Side-chain preferences of a minibinder against aspartate 1-decarboxylase

Aspartate 1-decarboxylase is a bacterial enzyme that makes β-alanine, a precursor of pantothenate. The site considered here consists of strands and adjoining loops, where tyrosines and aliphatic side chains lie among polar groups and accessible backbone. All structures and binding effects described below are computed rather than measured, and may be mistaken.

The target sequence is: MYRCMCRCKIKGGRVTDKNIYYEGSITLDKKILEASGILPGEMVYVLNINNGARVSTYTIEGKENSGTICLNGPSARYFEKGDEVIILAVSFVSEEELGKGWKLKITELDENNRVKKG

The starting minibinder, of 85 residues, is: MRRRLTPEQHEMAEAHLVAFENMLRMARAPGGEAVEMKYQLMVGNIRWMFGSDLPAGSRRRLERIARELRELRADYLRRERAARQ

A model of the two together, with the target as the first chain:
Amino acid sequence: MYRCMCRCKIKGGRVTDKNIYYEGSITLDKKILEASGILPGEMVYVLNINNGARVSTYTIEGKENSGTICLNGPSARYFEKGDEVIILAVSFVSEEELGKGWKLKITELDENNRVKKG
Amino acid sequence: MRRRLTPEQHEMAEAHLVAFENMLRMARAPGGEAVEMKYQLMVGNIRWMFGSDLPAGSRRRLERIARELRELRADYLRRERAARQ
Repeated sequence: MYRCMCRCKIKGGRVTDKNIYYEGSITLDKKILEASGILPGEMVYVLNINNGARVSTYTIEGKENSGTICLNGPSARYFEKGDEVIILAVSFVSEEELGKGWKLKITELDENNRVKKG
Repeated sequence: MRRRLTPEQHEMAEAHLVAFENMLRMARAPGGEAVEMKYQLMVGNIRWMFGSDLPAGSRRRLERIARELRELRADYLRRERAARQ
């Protein structure tokens, strides 16, 4: 049996930009992707703390150390610059693999979208 | 004829090519499901990018991505059809 498990959670990020072009993606600073273990192209959920909106989309890589969190495409209308977001990645994990131990990787960002040290 | 992209839009197009290549690679891995969902997420952006003034190398990457996506989806649909009956 496989279970849908939360693998990564990014907390404290704030939207830096929005872009109406393309049919949907989220641009994340390369350092945020690296710290969270998310590959460009992975599906994520983006939760808007300010208004309760939730979208799912895929990630694309932004410039290293830019602090970029940018919503691209139609979903951008549910976000404004400065909105705080939570970003979640999930995995389908076998019960065998869960028996070896499962840990949610939490990446917390500061007010400039830089990865906080542990 | 083709949409002229700003420098920022060209950078974003390149980032999309990387994401698409990863999405295709992940779809081939064990447990790589949701082929139809990946297709629906990518196809619109692929069409939009084909209408843009991409460098020749980037256009060739996009053509490869589009071909691979079509092949992956066709294989998925064949399997689904067989499983119904």

The binder meets the site with two helices. On the first, M12, A15 and H16 lie against target I60, while H16, A19, F20 and M23 gather around target Y58, and N22 and M26 reach the target stretch from P40 to E42. On the second, N45, W48 and M49 cover the target loop from Y21 to E23. Each candidate makes three swaps in the incumbent, the best design so far, and is compared with it. Swaps always refer to binder positions.

The first candidate combines H16L, F20A and E33S, and predicted affinity falls sharply. In the incumbent, binder H16 hydrogen-bonds to target S25 and Y58, and binder F20 rests against that same tyrosine. Leucine cannot make those bonds and alanine leaves little surface for packing, which may explain why the candidate has no reliable placement. Binder E33, in a loop, has no stable contact to lose.

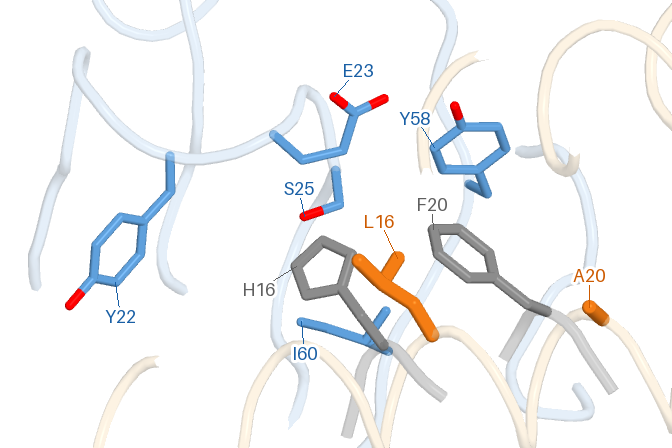
H16L and F20A near target Y22, S25, Y58 and I60, with old side chains in gray, new ones in orange and target residues in blue. Dashes in these pictures mark polar contacts in a single prediction; the discussion ignores those that don't recur across predictions.

Together, A19W, M26L and N45Y are expected to reduce affinity greatly. Binder A19 sits against target Y58, and binder N45 hydrogen-bonds to both Y58 and the backbone of target E23. Large rings at these positions could crowd the tyrosine and disrupt the bonds. No definite binding mode emerges, so the effect of leucine beside target G41 and E42 is unknown.

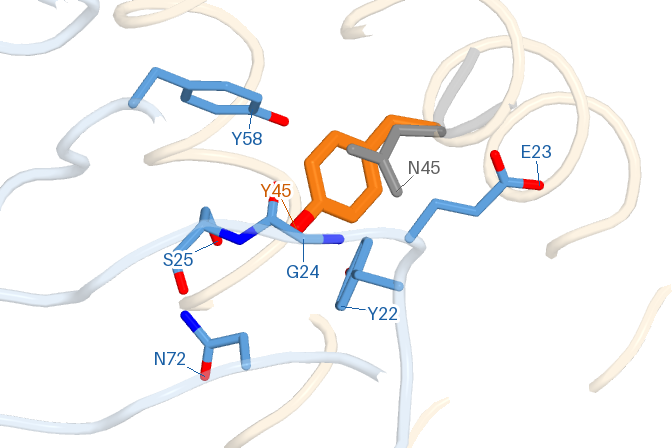
N45Y laid onto the earlier design's pose, near target Y22, E23 and Y58.

With R4K, M26R and D75E, predicted affinity falls steeply. R4K and D75E conserve charge at positions without lasting target contacts. Suspicion therefore rests on M26R, which replaces nonpolar packing against target G41 and E42 with a charged group that is costly to bury. Arginine might in principle pair with E42, but the modelled complex is too uncertain to support this.

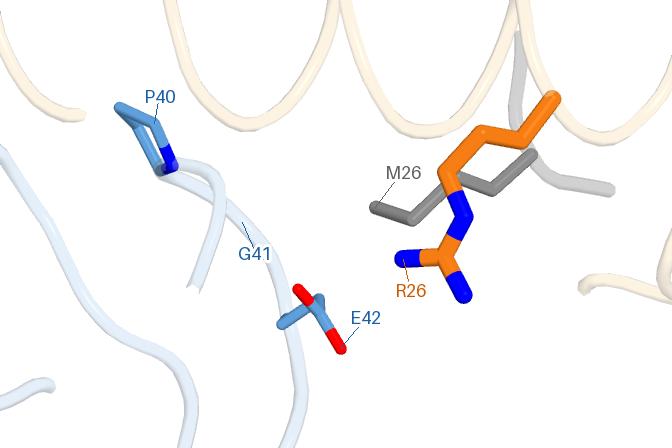
M26R superimposed on the earlier pose, beside target P40, G41 and E42.

A large fall in predicted affinity follows M12L, A15L and N22K. Binder M12 and A15 both touch target I60, where a pair of branched leucines may fit poorly. Lysine, meanwhile, may be too long to reproduce the hydrogen bond from binder N22 to the backbone of target P40. Without a dependable pose, neither explanation can be checked.

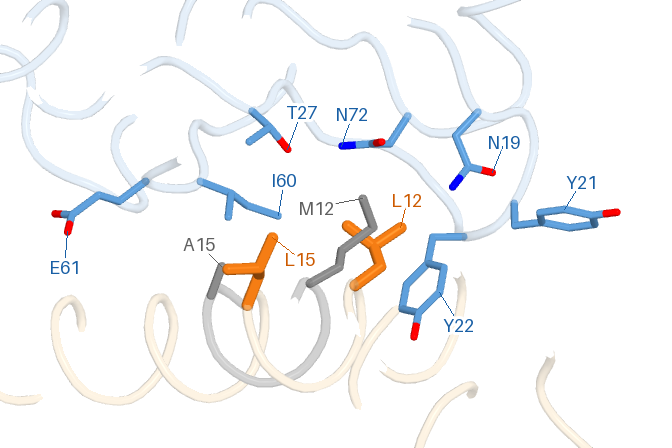
M12L and A15L near target Y22, I60 and N72.

The next candidate carries M12Q, E33Y and W48I, and predicted affinity rises sharply. On the first helix, binder Q12 retains methionine's packing against target Y22 and I60 and adds hydrogen bonds to target N19, T27 and N72. An amide on a similarly long side chain appears to suit this partly polar patch. On the second helix, I48 covers target Y21 and Y22 as tryptophan does, and also reaches E23.

Elsewhere, target Y21 gains packing from binder L5 and a hydrogen bond from binder S52, whereas binder Y33 makes no stable contact. Glutamine offers the most obvious explanation, although its contribution is not isolated. All three swaps are carried forward in the new incumbent.

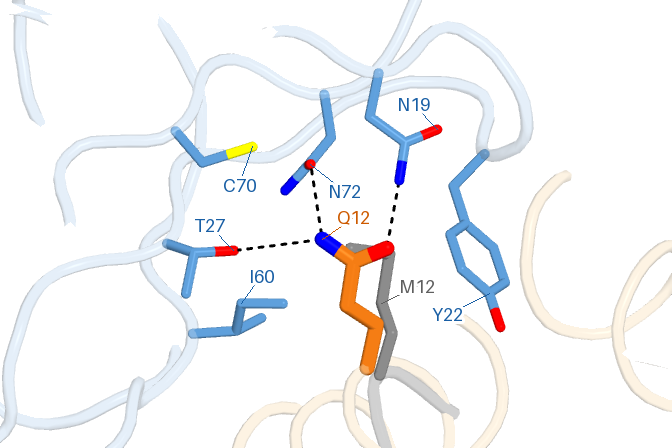
M12Q among target N19, Y22, T27, I60 and N72.

Adding A13G, H16Y and G44S is expected to reduce affinity substantially. Binder A13 and G44 only graze target Y22 and E23, respectively, while H16 is lodged among target Y22, Y58 and I60. Tyrosine may be too large there, and glycine may loosen the first helix. The candidate finds no convincing position on the target.

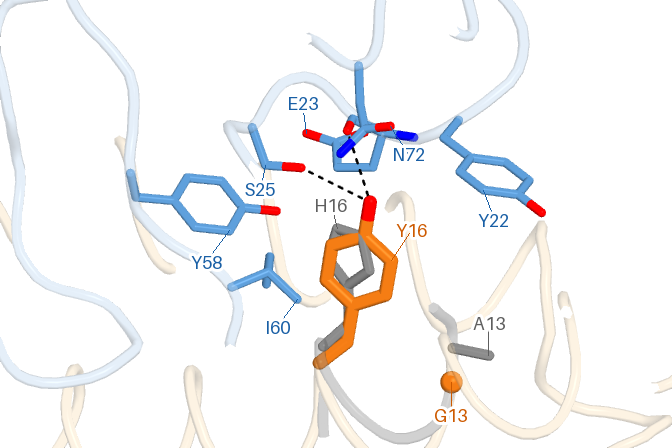
H16Y and A13G near target Y22, S25, Y58 and I60.

Predicted affinity falls far below the incumbent's with Q9W, H16I and I48M. All three original residues contact target Y22, binder Q9 through a hydrogen bond involving backbone, and Q9 and I48 also flank target Y21. The bound arrangement becomes uncertain, perhaps because tryptophan crowds this loop while isoleucine removes histidine's bond to target Y58.

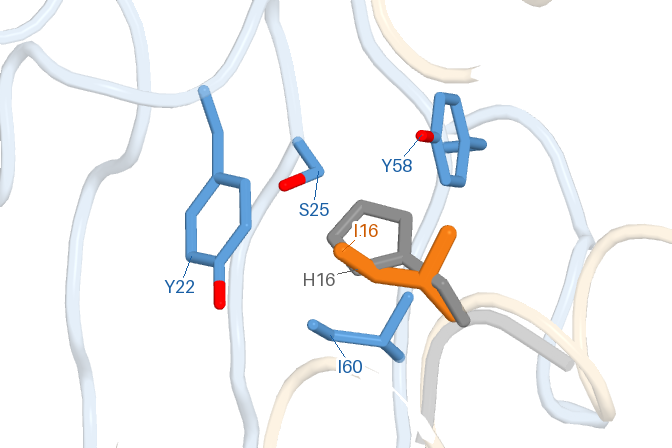
H16I beside target Y22, S25, Y58 and I60.

The combination of Q12M, Y33P and L41M is expected to reduce affinity greatly. Methionine cannot supply glutamine's bonds to target N19, T27 and N72. Yet the starting design docks with M12 and this candidate does not dock reliably, so proline in the binder's loop, or altered packing of position 41 against target M43 and Y58, may also contribute.

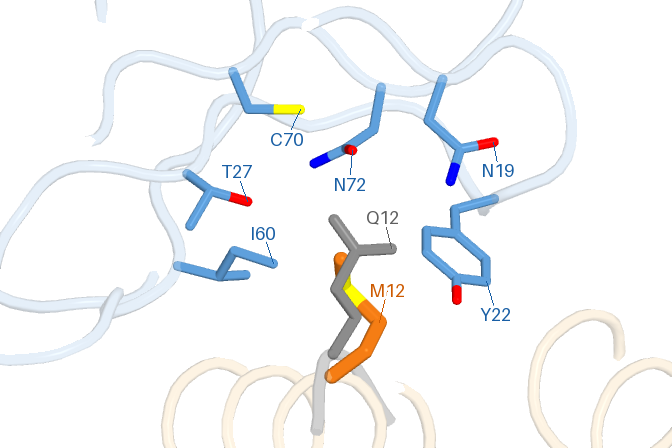
Q12M near target N19, T27, I60 and N72.

When H16M, N45H and I48V are introduced, predicted affinity falls steeply. Binder H16 and N45 both hydrogen-bond to target Y58 in the incumbent. Methionine is a poor partner for such a bond, histidine places its polar atoms differently from asparagine, and valine has less reach toward target Y21 to E23 than isoleucine. Any of these could underlie the poorly defined complex.

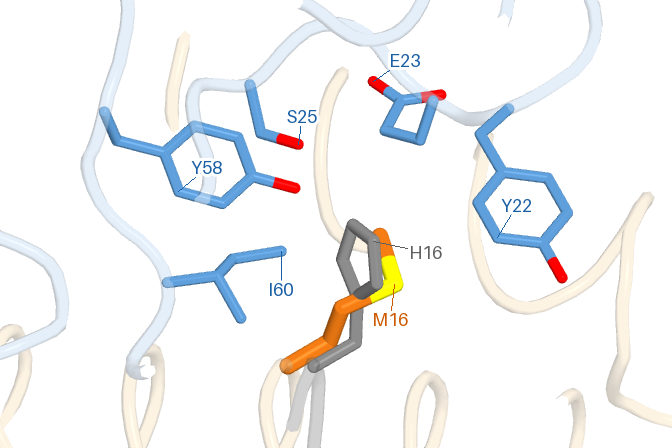
H16M alongside target Y22, S25, Y58 and I60.

The swaps M26F, K38V and G44S are expected to enhance affinity. Where the incumbent's M26 touches only target E42, phenylalanine spreads across L39, G41 and E42, plausibly because a flat ring fits the surface that glycine leaves open. Binder S44 turns a glancing approach to target E23 into packing and a hydrogen bond, while position 38 remains without a stable contact.

Binder Y33 now also lies against target M43 and bonds to its backbone, although binder H16 loses its bond to target Y58. The gain cannot be assigned to one swap, and all three pass into the new incumbent.

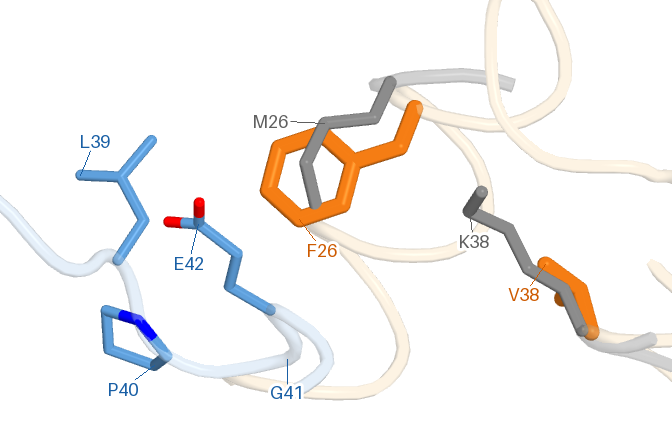
M26F and K38V, with target L39, P40, G41 and E42.

On this background, R3K, A13G and H16Y make predicted affinity fall sharply. Lysine preserves arginine's contact with target Y21, and tyrosine keeps histidine's packing and its bond to target S25. The losses lie around them: position 13 gives up a backbone hydrogen bond to target Y22, and binder Q12, A19 and F26 disengage from target I60, Y58 and L39, respectively. A larger ring, a more flexible helix, or both may shift the binder.

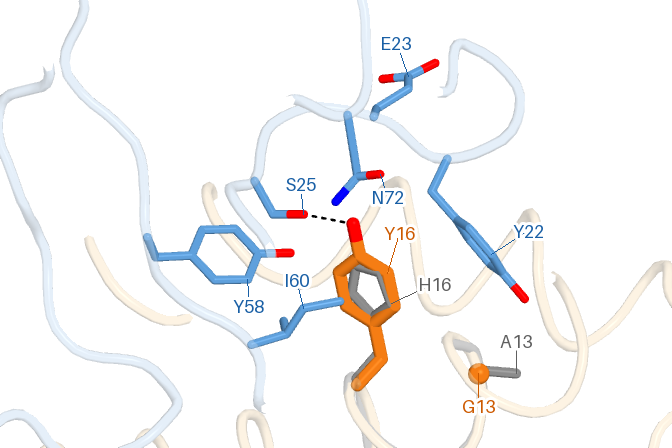
H16Y and A13G among target Y22, S25, Y58 and I60.

A candidate bearing H16I, F26L and N45L is expected to reduce affinity by a wide margin. These aliphatic side chains cannot form the bonds from binder H16 to target S25 or from binder N45 to target E23 and Y58, and leucine offers target L39 to E42 less surface than phenylalanine. No trustworthy pose results, suggesting that hydrophobicity alone does not satisfy the site.

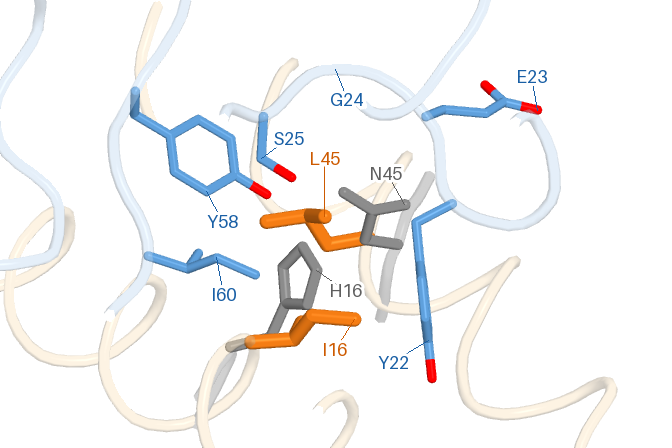
N45L and H16I laid onto the earlier pose, near target E23, S25 and Y58.

With R3K, L41H and R73Y, predicted affinity is essentially unchanged, and the incumbent is retained. Binder K3 still meets target Y21, H41 takes over leucine's packing against target M43 and Y58, and position 73 on the third helix stays out of steady contact. The backbone bond between binder A13 and target Y22 disappears without evident net cost, so it may be dispensable.

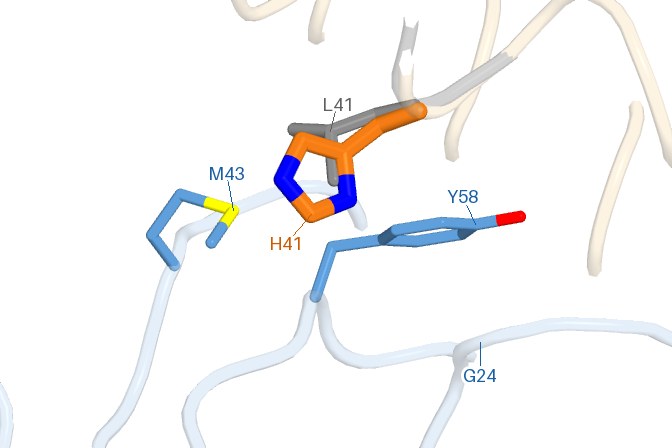
L41H beside target G24, M43 and Y58.

Predicted affinity falls heavily with H16Q, N22K and N45T. The original residues hydrogen-bond to target S25, the P40 backbone, and the E23 backbone and Y58, respectively. Every replacement is polar, yet the binder's placement becomes doubtful. These bonds probably depend on side-chain length and shape as well as polarity.

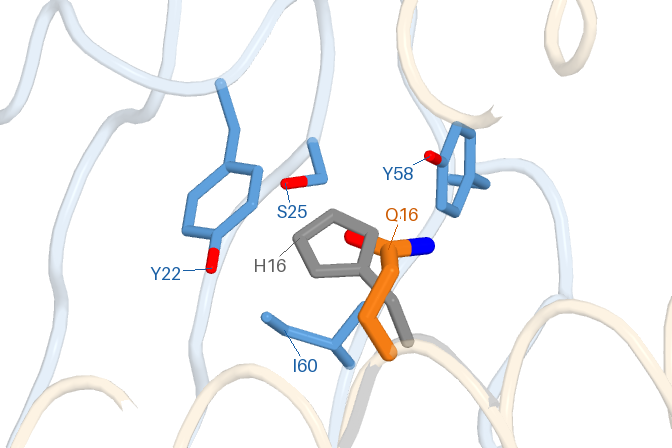
H16Q overlaid on the earlier pose, with target Y22, S25, Y58 and I60.

Introducing A19P, Y33W and N45H is expected to reduce affinity greatly. Proline may distort the first helix where binder A19 meets target P40 and Y58. The other swaps put at risk the bonds from binder Y33 to target M43 and from binder N45 to target E23 and Y58. The complex is too ill-defined to distinguish these causes.

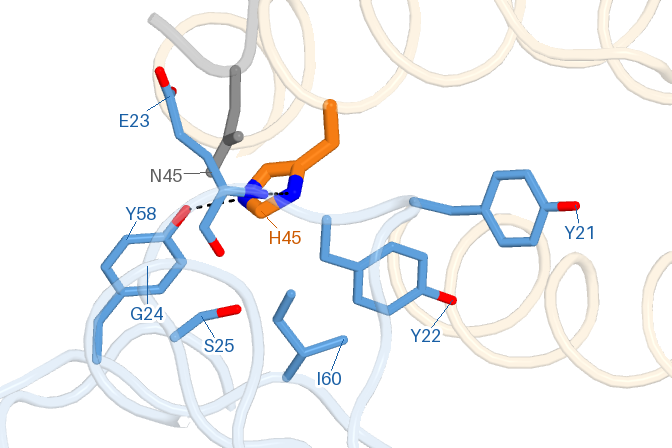
N45H near target Y22, E23 and Y58.

For L5R, F20L and Y33W, the fall in predicted affinity is large. The binder still docks, but R5 loses leucine's contact with target Y21, L20 only brushes target Y58, and W33 no longer holds target M43. Binder Q9 also releases target Y21 and Y22, and Q12 loses its bond to target T27. A restored bond between binder H16 and target Y58 apparently cannot offset such widespread loosening.

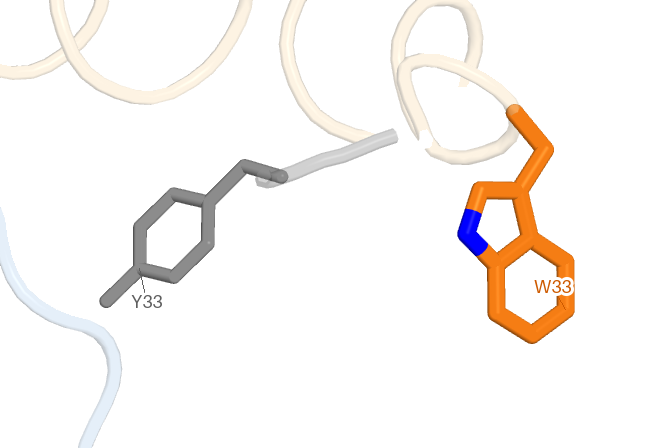
Y33W, with the old binder laid onto the new pose and no target residue close enough to draw.

The set Q12V, A19F and F20R is expected to reduce affinity severely. Valine lacks the reach and the amide with which binder Q12 engages target N19, T27 and N72. Beside target Y58, a small side chain becomes bulky and an aromatic one becomes charged. Both regions may suffer, though no credible pose is available to show it.

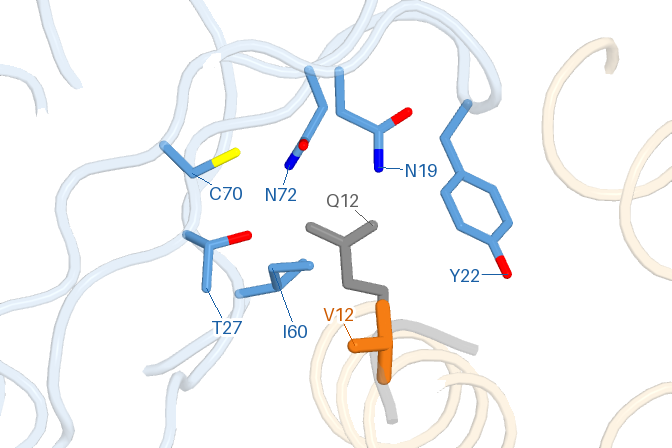
Q12V superimposed on the earlier pose, near target N19, T27 and N72.

After E8L, N22D and I48F, predicted affinity falls steeply. Binder E8 has no persistent contact, making the other swaps likelier causes of the uncertain docking. Aspartate cannot donate asparagine's hydrogen bond to the backbone carbonyl of target P40, and a rigid phenylalanine ring may fit target Y21 to E23 less well than isoleucine.

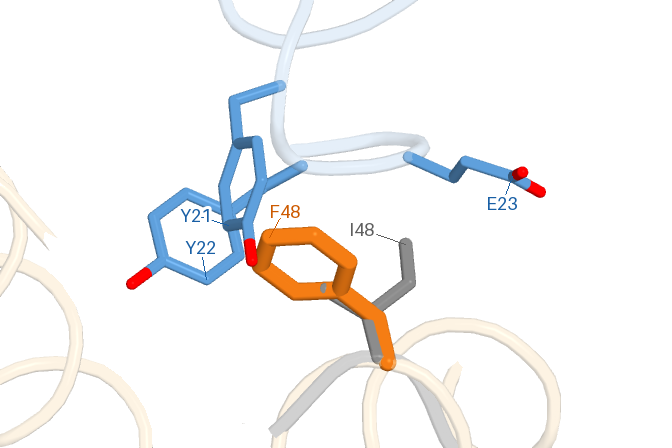
I48F laid onto the earlier pose, beside target Y21, Y22 and E23.

Combining Y33I, I48K and E80Q is expected to reduce affinity greatly. Binder K48 forms a salt bridge with target E23 but abandons Y21 and Y22, and binder S52 and A13 lose their bonds to those tyrosines. Binder I33 lets go of target M43, while position 80 remains uninvolved. Neither the new charge pair nor a regained bond from binder H16 to target Y58 appears to compensate.

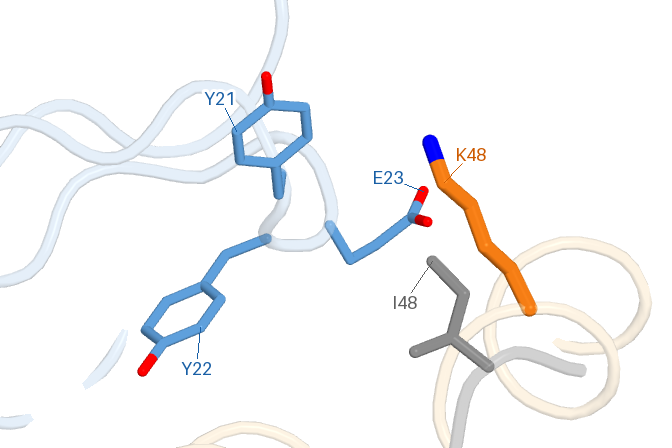
I48K beside target Y21, Y22 and E23.

The best design overall is thus the tenth candidate, which carries M12Q, M26F, E33Y, K38V, G44S and W48I. Its interface is modelled with confidence, and its predicted affinity is far above that of the starting design.

Its sequence is: MRRRLTPEQHEQAEAHLVAFENMLRFARAPGGYAVEMVYQLMVSNIRIMFGSDLPAGSRRRLERIARELRELRADYLRRERAARQ

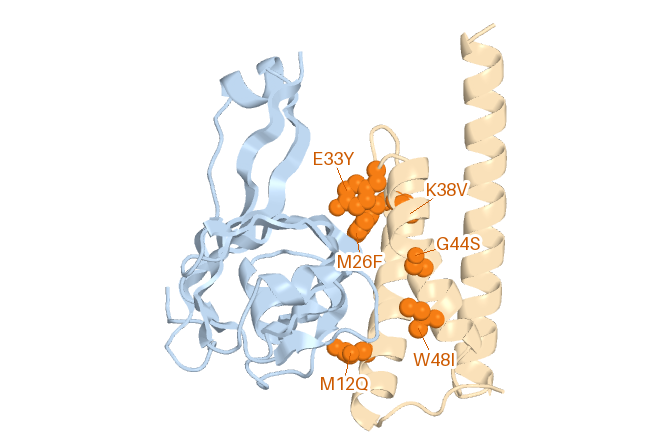
The whole final complex, with the target in pale blue, the binder in pale orange and side chains that differ from the start as orange spheres.

Because the swaps come in groups, preferences at single positions remain inferences. The predictions favor a binder that packs around target Y21, Y22, Y58 and I60 while satisfying nearby polar groups. That means glutamine at binder position 12 for target N19, T27 and N72, histidine at 16 for target S25, asparagine at 45 for target Y58 and the E23 backbone, and asparagine at 22 for the target P40 backbone. Around these, they favor small alanines at 15 and 19, phenylalanine at 20 against target Y58 and at 26 over target L39 to E42, tyrosine at 33 for target M43, serine at 44 for target E23, and isoleucine at 48 against the target's tyrosine loop.

Binder positions 3, 41 and 73 appear to tolerate some change. The predictions disfavor replacing binder H16 or N45, even with other polar residues, placing glycine or proline in the first helix, enlarging its interface alanines, and trading nonpolar packing at positions 5, 26 or 48 for charge.